The target is a HEPN domain-containing protein from Clostridia. Its binding site is a largely helical surface, with some loop residues, where aromatic side chains lie among polar and charged ones.

Target sequence: MDEKIITLSKYRLQKAKEDLEAAKLNFENKLFKASINRSYYAIFHGIRAVNAIKQFDSKKHSGVISYFNQNFIHTGIFDKNVYKLITSAYKIREKSDYDDFYIATKEEAEKQLKNAEKFLLIIEEYLNKKVYYDTL

The starting design is a minibinder of 70 residues: EDEFDILFKFMNFYADKIDNDDDRDLEDVLEEFLESKKSSGSPASESQKAAVKEFVRMLRALDDDDDDDQ

All structures and shifts in binding described here are computed by a model that assesses predicted interfaces, and none is measured. Each variant is made from the running best and compared with it, and its substitutions are carried forward only if it improves on that design.

## Variant 1: F55L, L62Y, D67N

F55L and L62Y alter binder helix 3, and D67N alters the tail beyond it. The starting design has no reliable placement on the target, so the old residues have no assignable contacts. Predicted affinity is essentially unchanged. Leu55 meets target Tyr90, Tyr62 lies among target Tyr40, His61, Tyr90, Arg93 and Glu94, and the Asn67 backbone hydrogen-bonds to target Tyr41, yet these contacts bring no net advantage.

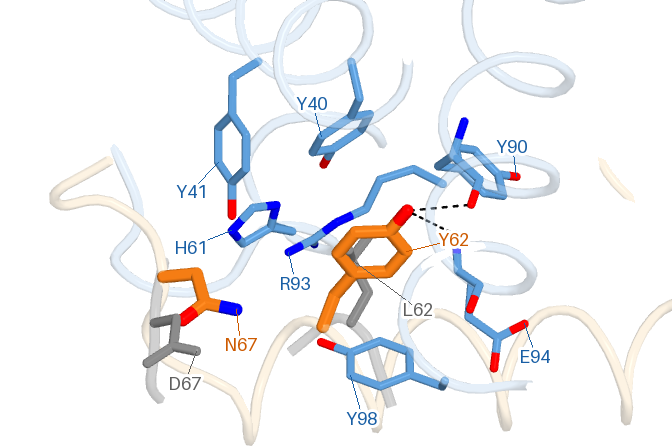
L62Y and D67N, with old side chains in gray, new ones in orange, and target residues including Tyr40, Tyr41 and Tyr90 in blue. Each close-up shows one of several predicted models, with close polar atoms joined by dashes; the text goes by what most predictions agree on, which may be fewer bonds.

## Variant 2: F8M, R24L

F8M in helix 1 and R24L in the following loop also replace residues without defined contacts. Predicted affinity increases, making this the running best. Met8 rests against target Asn69, His74 and Tyr83, while the Leu24 backbone hydrogen-bonds to target Lys60. Flexible methionine may fit this surface better than a rigid ring, although the two substitutions cannot be credited separately.

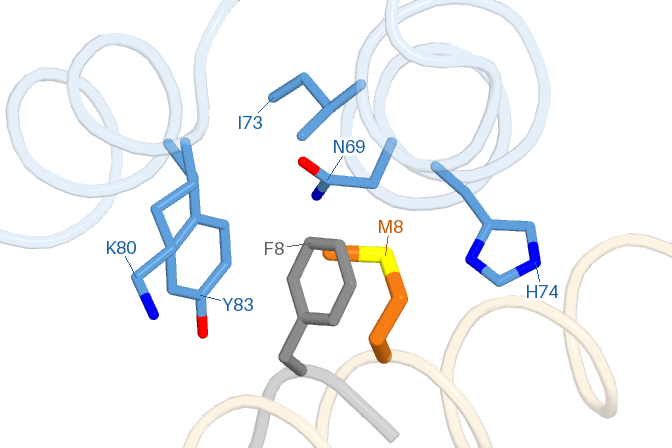
F8M beside target Asn69, Ile73, His74 and Tyr83.

## Variant 3: L62Y

L62Y enlarges a helix 3 leucine that sits against target Tyr40, His61 and Tyr90. The result is a predicted loss. The binder can no longer be placed reliably, which suggests that the space between these rings accommodates leucine more readily than tyrosine.

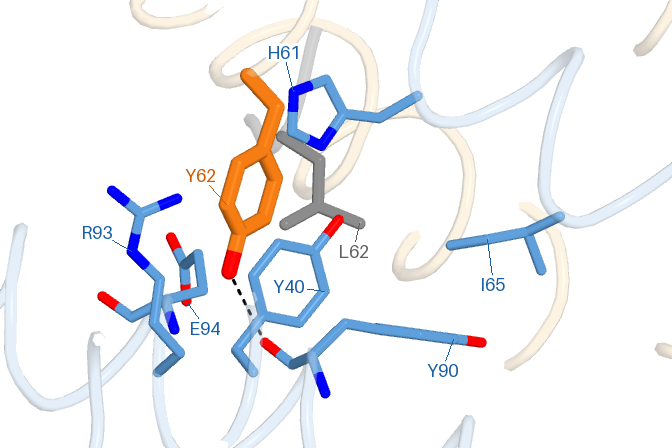
L62Y with target Tyr40, His61 and Tyr90.

## Variant 4: D68A

D68A removes a tail carboxylate that only grazes target Tyr41 and His61. Predicted affinity holds about level, and the substitution is not kept. Ala68 has no persistent partner, and although neighboring contacts shift, this side chain appears to contribute little.

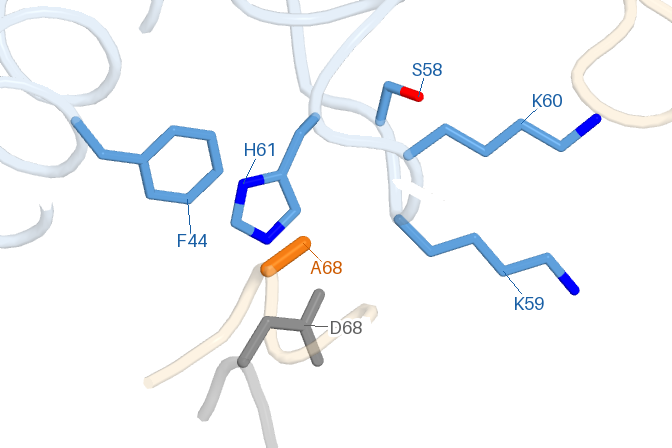
D68A near target Lys59, Lys60 and His61, with the old binder laid onto the new pose.

## Variant 5: F55L

F55L replaces the helix 3 phenylalanine that leans on target Tyr90. A predicted gain follows, and Leu55 joins the running best. The leucine itself only brushes Tyr90, but binder Leu59 now reaches that ring and binder Met11 meets target Ile65. A smaller side chain may let both helices settle more favorably.

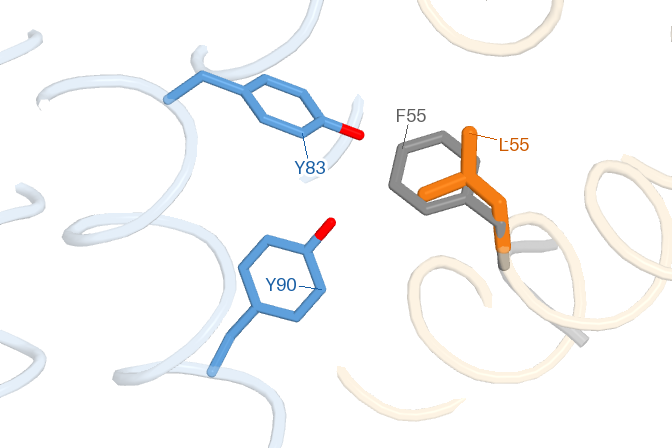
F55L beside target Tyr83 and Tyr90.

## Variant 6: L62Y

L62Y is now made alongside Leu55, in a design where Leu62 contacts target Tyr40 and Tyr90. Predicted affinity decreases sharply. Tyr62 additionally touches target His61, Arg93 and Glu94 and hydrogen-bonds to the target backbone at Tyr90 and Glu94. These added contacts do not explain the loss, though crowding or the cost of burying a hydroxyl could.

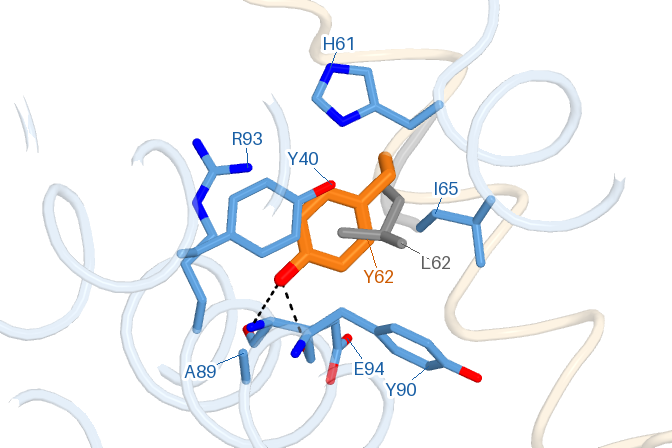
L62Y among target Tyr40, His61, Tyr90, Arg93 and Glu94.

## Variant 7: F4E, A61V, D65E

F4E replaces a helix 1 ring lying against target Lys80 and Tyr83, A61V enlarges a helix 3 residue touching target Glu94, and D65E lengthens a tail acid near target Asp97. Together they give a predicted loss. Glu4 forms a salt bridge with target Lys84, Val61 reaches target Tyr98, and Glu65 pairs with target Arg93 while staying near the like charge of Asp97. The ion pairs may not repay the loss of the ring and of some binder Met8 contacts.

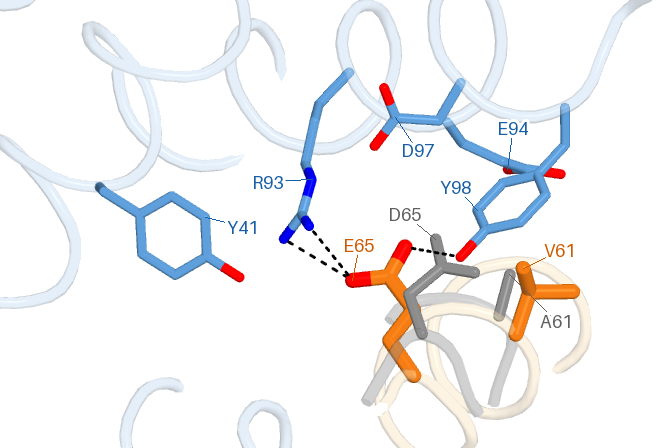
D65E and A61V with target Arg93, Glu94, Asp97 and Tyr98.

## Variant 8: F4E

F4E alone removes the phenylalanine from target Lys80 and Tyr83. Predicted affinity decreases. Glu4 finds no lasting partner, and binder Met8 again leaves target Asn69 and His74. The ring probably holds this end of helix 1 in place, and its removal could account for the preceding loss.

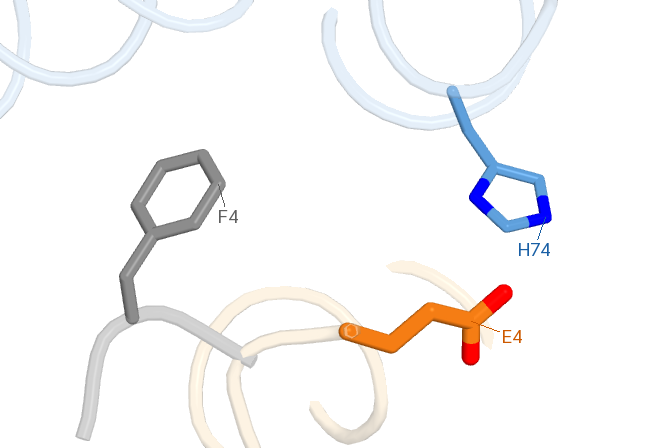
F4E and target His74, with the old binder superimposed on the new pose.

## Variant 9: L7E, A61V, D67A

L7E changes a helix 1 leucine in marginal contact with target Tyr83. It accompanies A61V, at the alanine against target Glu94, and D67A, at the tail aspartate against target Tyr41. Predicted affinity increases, and all three enter the running best. Glu7 hydrogen-bonds to Tyr83, Val61 spans target Glu94 and Tyr98, and Ala67 skims target Arg93. The hydrogen bond, the broader packing and a less acidic tail are all plausible contributors, but none is isolated.

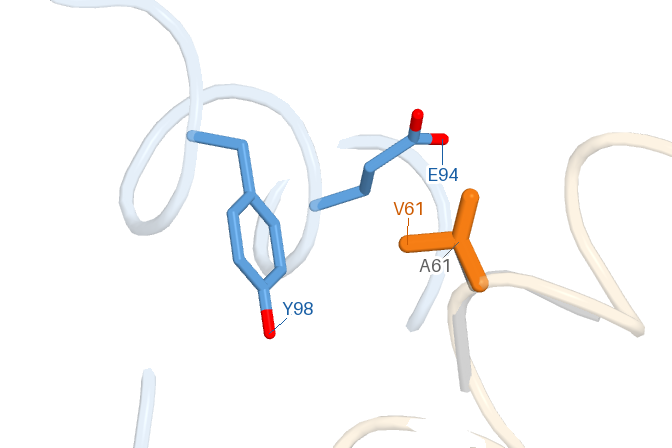
A61V beside target Glu94 and Tyr98.

## Variant 10: F4Q, A15L, D63E

In helix 1, F4Q alters the contact with target Lys80 and Tyr83, and A15L the contact with target Ser66 and Gln70. D63E extends a helix 3 aspartate that hydrogen-bonds to target Ser62 and to the backbone of His61 and Ser62. The predicted loss is large, and no dependable binding arrangement remains. Losing the ring may contribute, as may disturbing the precise geometry of the Asp63 bonds, but the effects cannot be separated.

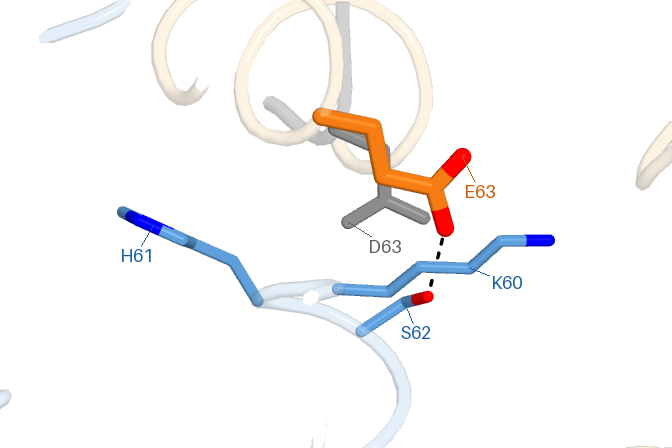
D63E with target Lys60, His61 and Ser62.

## Variant 11: N12K, Y14L, D16Y

N12K, Y14L and D16Y all lie in helix 1, where Asn12 touches target Gln70, Asp16 hydrogen-bonds to it, and Tyr14 lies over target Ser62 and Ser66, bonding to the former. Predicted affinity decreases. Lys12 reaches target His74, Leu14 still covers both serines without the hydrogen bond, and Tyr16 makes no stable contact. This polar patch probably favors partners that can satisfy its hydroxyl and amide groups.

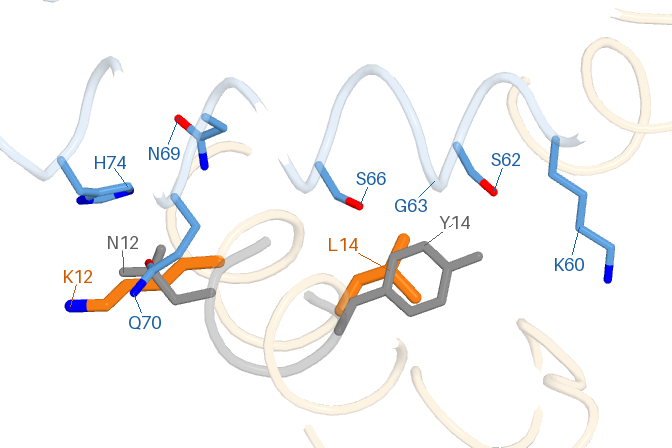
Y14L and N12K with target Ser62, Ser66, Gln70 and His74.

## Variant 12: M11K

M11K places a charge where the helix 1 methionine nestles against target Ile65, Ser66 and Asn69. Predicted affinity decreases steeply. Lys11 hydrogen-bonds to target Tyr83 and Tyr90 but gives up Ile65. Those bonds probably cannot compensate for losing nonpolar contact and stripping water from a charged amine.

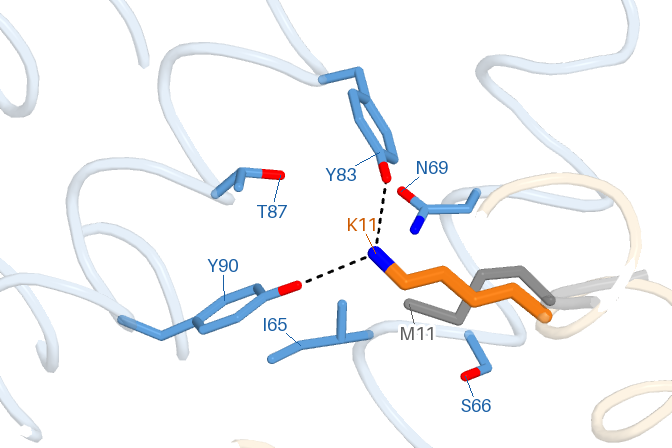
M11K among target Ile65, Asn69, Tyr83 and Tyr90.

## Variant 13: L62W

L62W puts tryptophan in place of the leucine between target Tyr40, His61 and Tyr90. A large predicted loss results. Trp62 keeps these neighbors and adds target Arg93, but binder Met8 and Val61 both lose contacts. As with tyrosine, excess bulk may shift the binder away from its preferred seat.

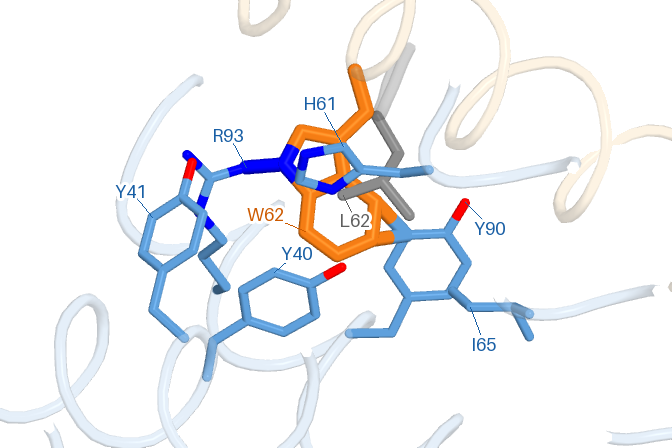
L62W among target Tyr40, His61, Tyr90 and Arg93.

## Variant 14: D65H

D65H replaces a tail aspartate that now pairs with target Arg93 and hydrogen-bonds to target Tyr98, close to target Asp97. There is little change in predicted affinity, so Asp65 stays. His65 preserves the Tyr98 interactions while shedding both the salt bridge and the like-charge repulsion, effects that may cancel.

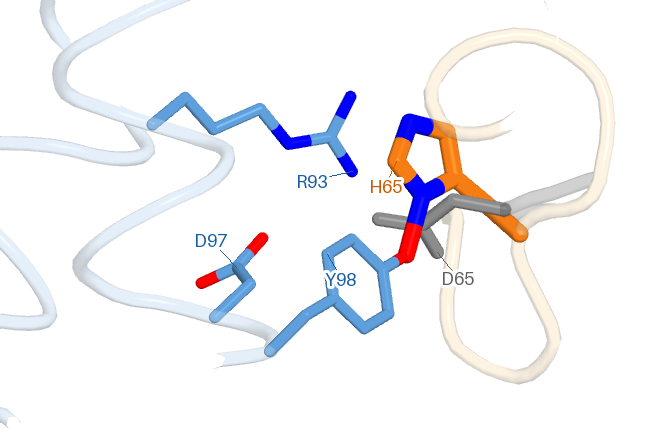
D65H beside target Arg93, Asp97 and Tyr98.

## Variant 15: L26H

L26H alters a helix 2 leucine that lightly touches target Ser62. The variant shows a predicted loss. His26 makes the same faint contact, so the cause is probably indirect. Binder Leu24 loses its backbone bond to target Lys60 and binder Ile18 leaves target Phe56, suggesting that Leu26 supports the shape of this region.

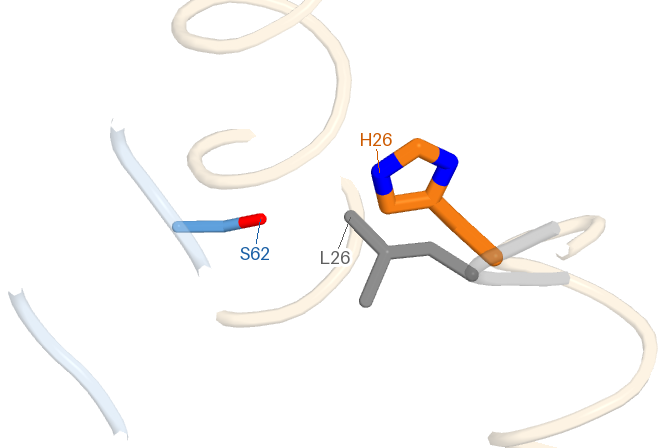
L26H near target Ser62.

## Variant 16: Y14H

Y14H substitutes a smaller polar ring for the tyrosine that covers target Ser62 and Ser66 and bonds to Ser62. Predicted affinity remains much the same, and Tyr14 is retained. His14 touches both serines and hydrogen-bonds to Ser66 instead, so either serine may serve as the polar partner.

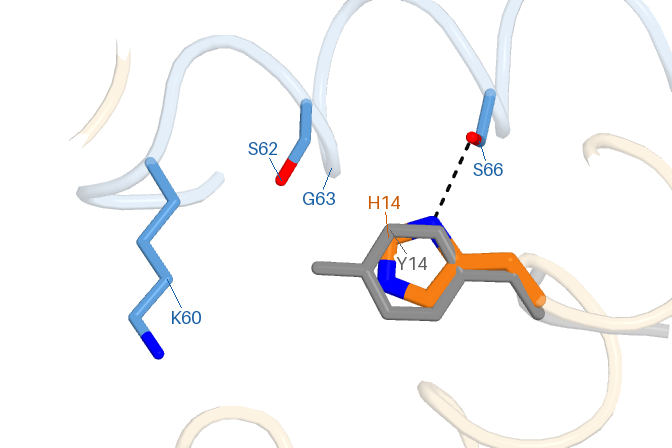
Y14H with target Ser62 and Ser66.

## Variant 17: A15K, L55A

A15K lengthens the helix 1 residue facing target Ser66 and Gln70, while L55A trims the helix 3 leucine at the edge of target Tyr90. The pair is about neutral for predicted affinity and is not carried forward. Lys15 extends to target Phe56 and Tyr67, and Ala55 grazes target Tyr90 and Lys91. Contacts lost by binder Met8 and Ile18 may offset the new ones.

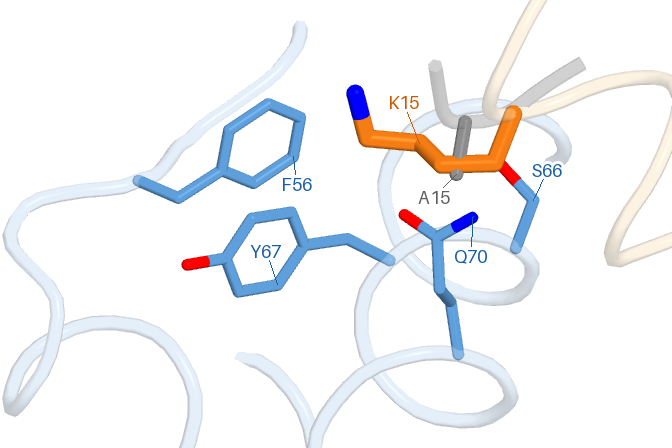
A15K among target Phe56, Ser66, Tyr67 and Gln70.

## Variant 18: A67F

A67F introduces a ring at the tail alanine, which scarcely reaches target Arg93. Predicted affinity increases, and this variant becomes the running best. Phe67 lies against target Phe44, Arg48, Lys59, Lys60 and His61, and the backbone of binder Asp65 gains a hydrogen bond to His61. The target's rings and the hydrocarbon stems of its basic side chains probably offer a nonpolar seat that anchors the tail.

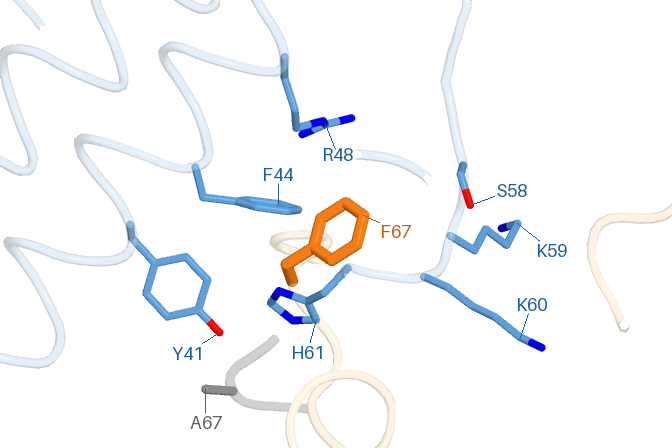
A67F with target Phe44, Arg48, Lys59, Lys60 and His61, the old binder overlaid on the new pose.

## Variant 19: A44L, L62Y

A44L changes a binder loop residue with no consistent target contact, and L62Y replaces the leucine against target Tyr40, His61 and Tyr90. Predicted affinity decreases greatly. Leu44 remains unengaged, Tyr62 again bonds to the target backbone at Tyr90 and Glu94, and binder Asp65 loses its bond to His61. Given its effect alone, the tyrosine is the likelier cause.

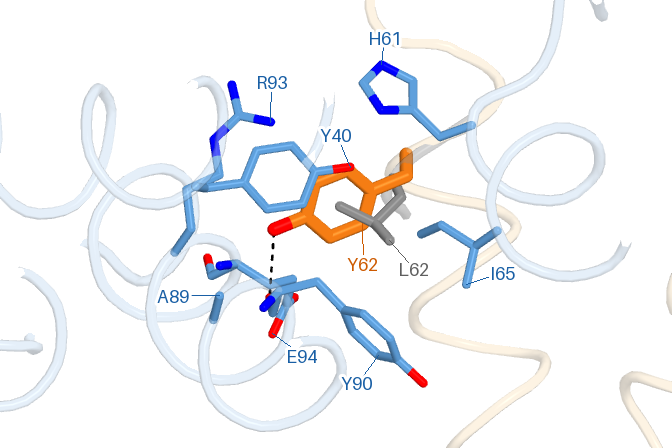
L62Y surrounded by target Tyr40, His61, Tyr90, Arg93 and Glu94.

## The resulting interface

Variant 18 is the best design overall, differing from the start by F8M, R24L, F55L, L7E, A61V and D67F. Its predicted affinity is far higher than that of the starting design, and its interface is modelled with confidence.

Final sequence: EDEFDIEMKFMNFYADKIDNDDDLDLEDVLEEFLESKKSSGSPASESQKAAVKELVRMLRVLDDDDFDDQ

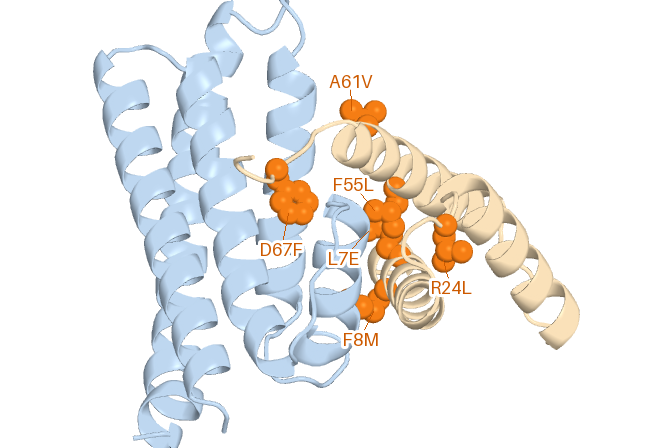
The whole final complex, with the target in pale blue, the binder in pale orange and side chains that differ from the start as orange spheres.

The predictions favor a binder that engages this target through helices 1 and 3 and the tail. On helix 1, they favor nonpolar contact from Phe4 against target Lys80 and Tyr83, Met8 against target Asn69, Ile73 and Tyr83, and Met11 against target Ile65. Hydrogen bonds flank these contacts, from Glu7 to target Tyr83, from tyrosine or histidine at position 14 to the target serines, and from Asn12 and Asp16 to target Gln70.

On helix 3, the preference is for moderate aliphatic side chains around target Tyr90, with leucine favored over the aromatics tried at positions 55 and 62. Binder Asp63 bonds to target His61 and Ser62, although its contribution is never tested alone. In the tail, phenylalanine is favored at position 67 beside target Phe44, while positions 65 and 68 tolerate the single substitutions tried.

The predictions argue against large rings at binder position 62, lysine at 11, glutamate at 4 and histidine at 26. At this site, added contacts or hydrogen bonds are not expected to help when they come at the expense of a well-fitted nonpolar side chain.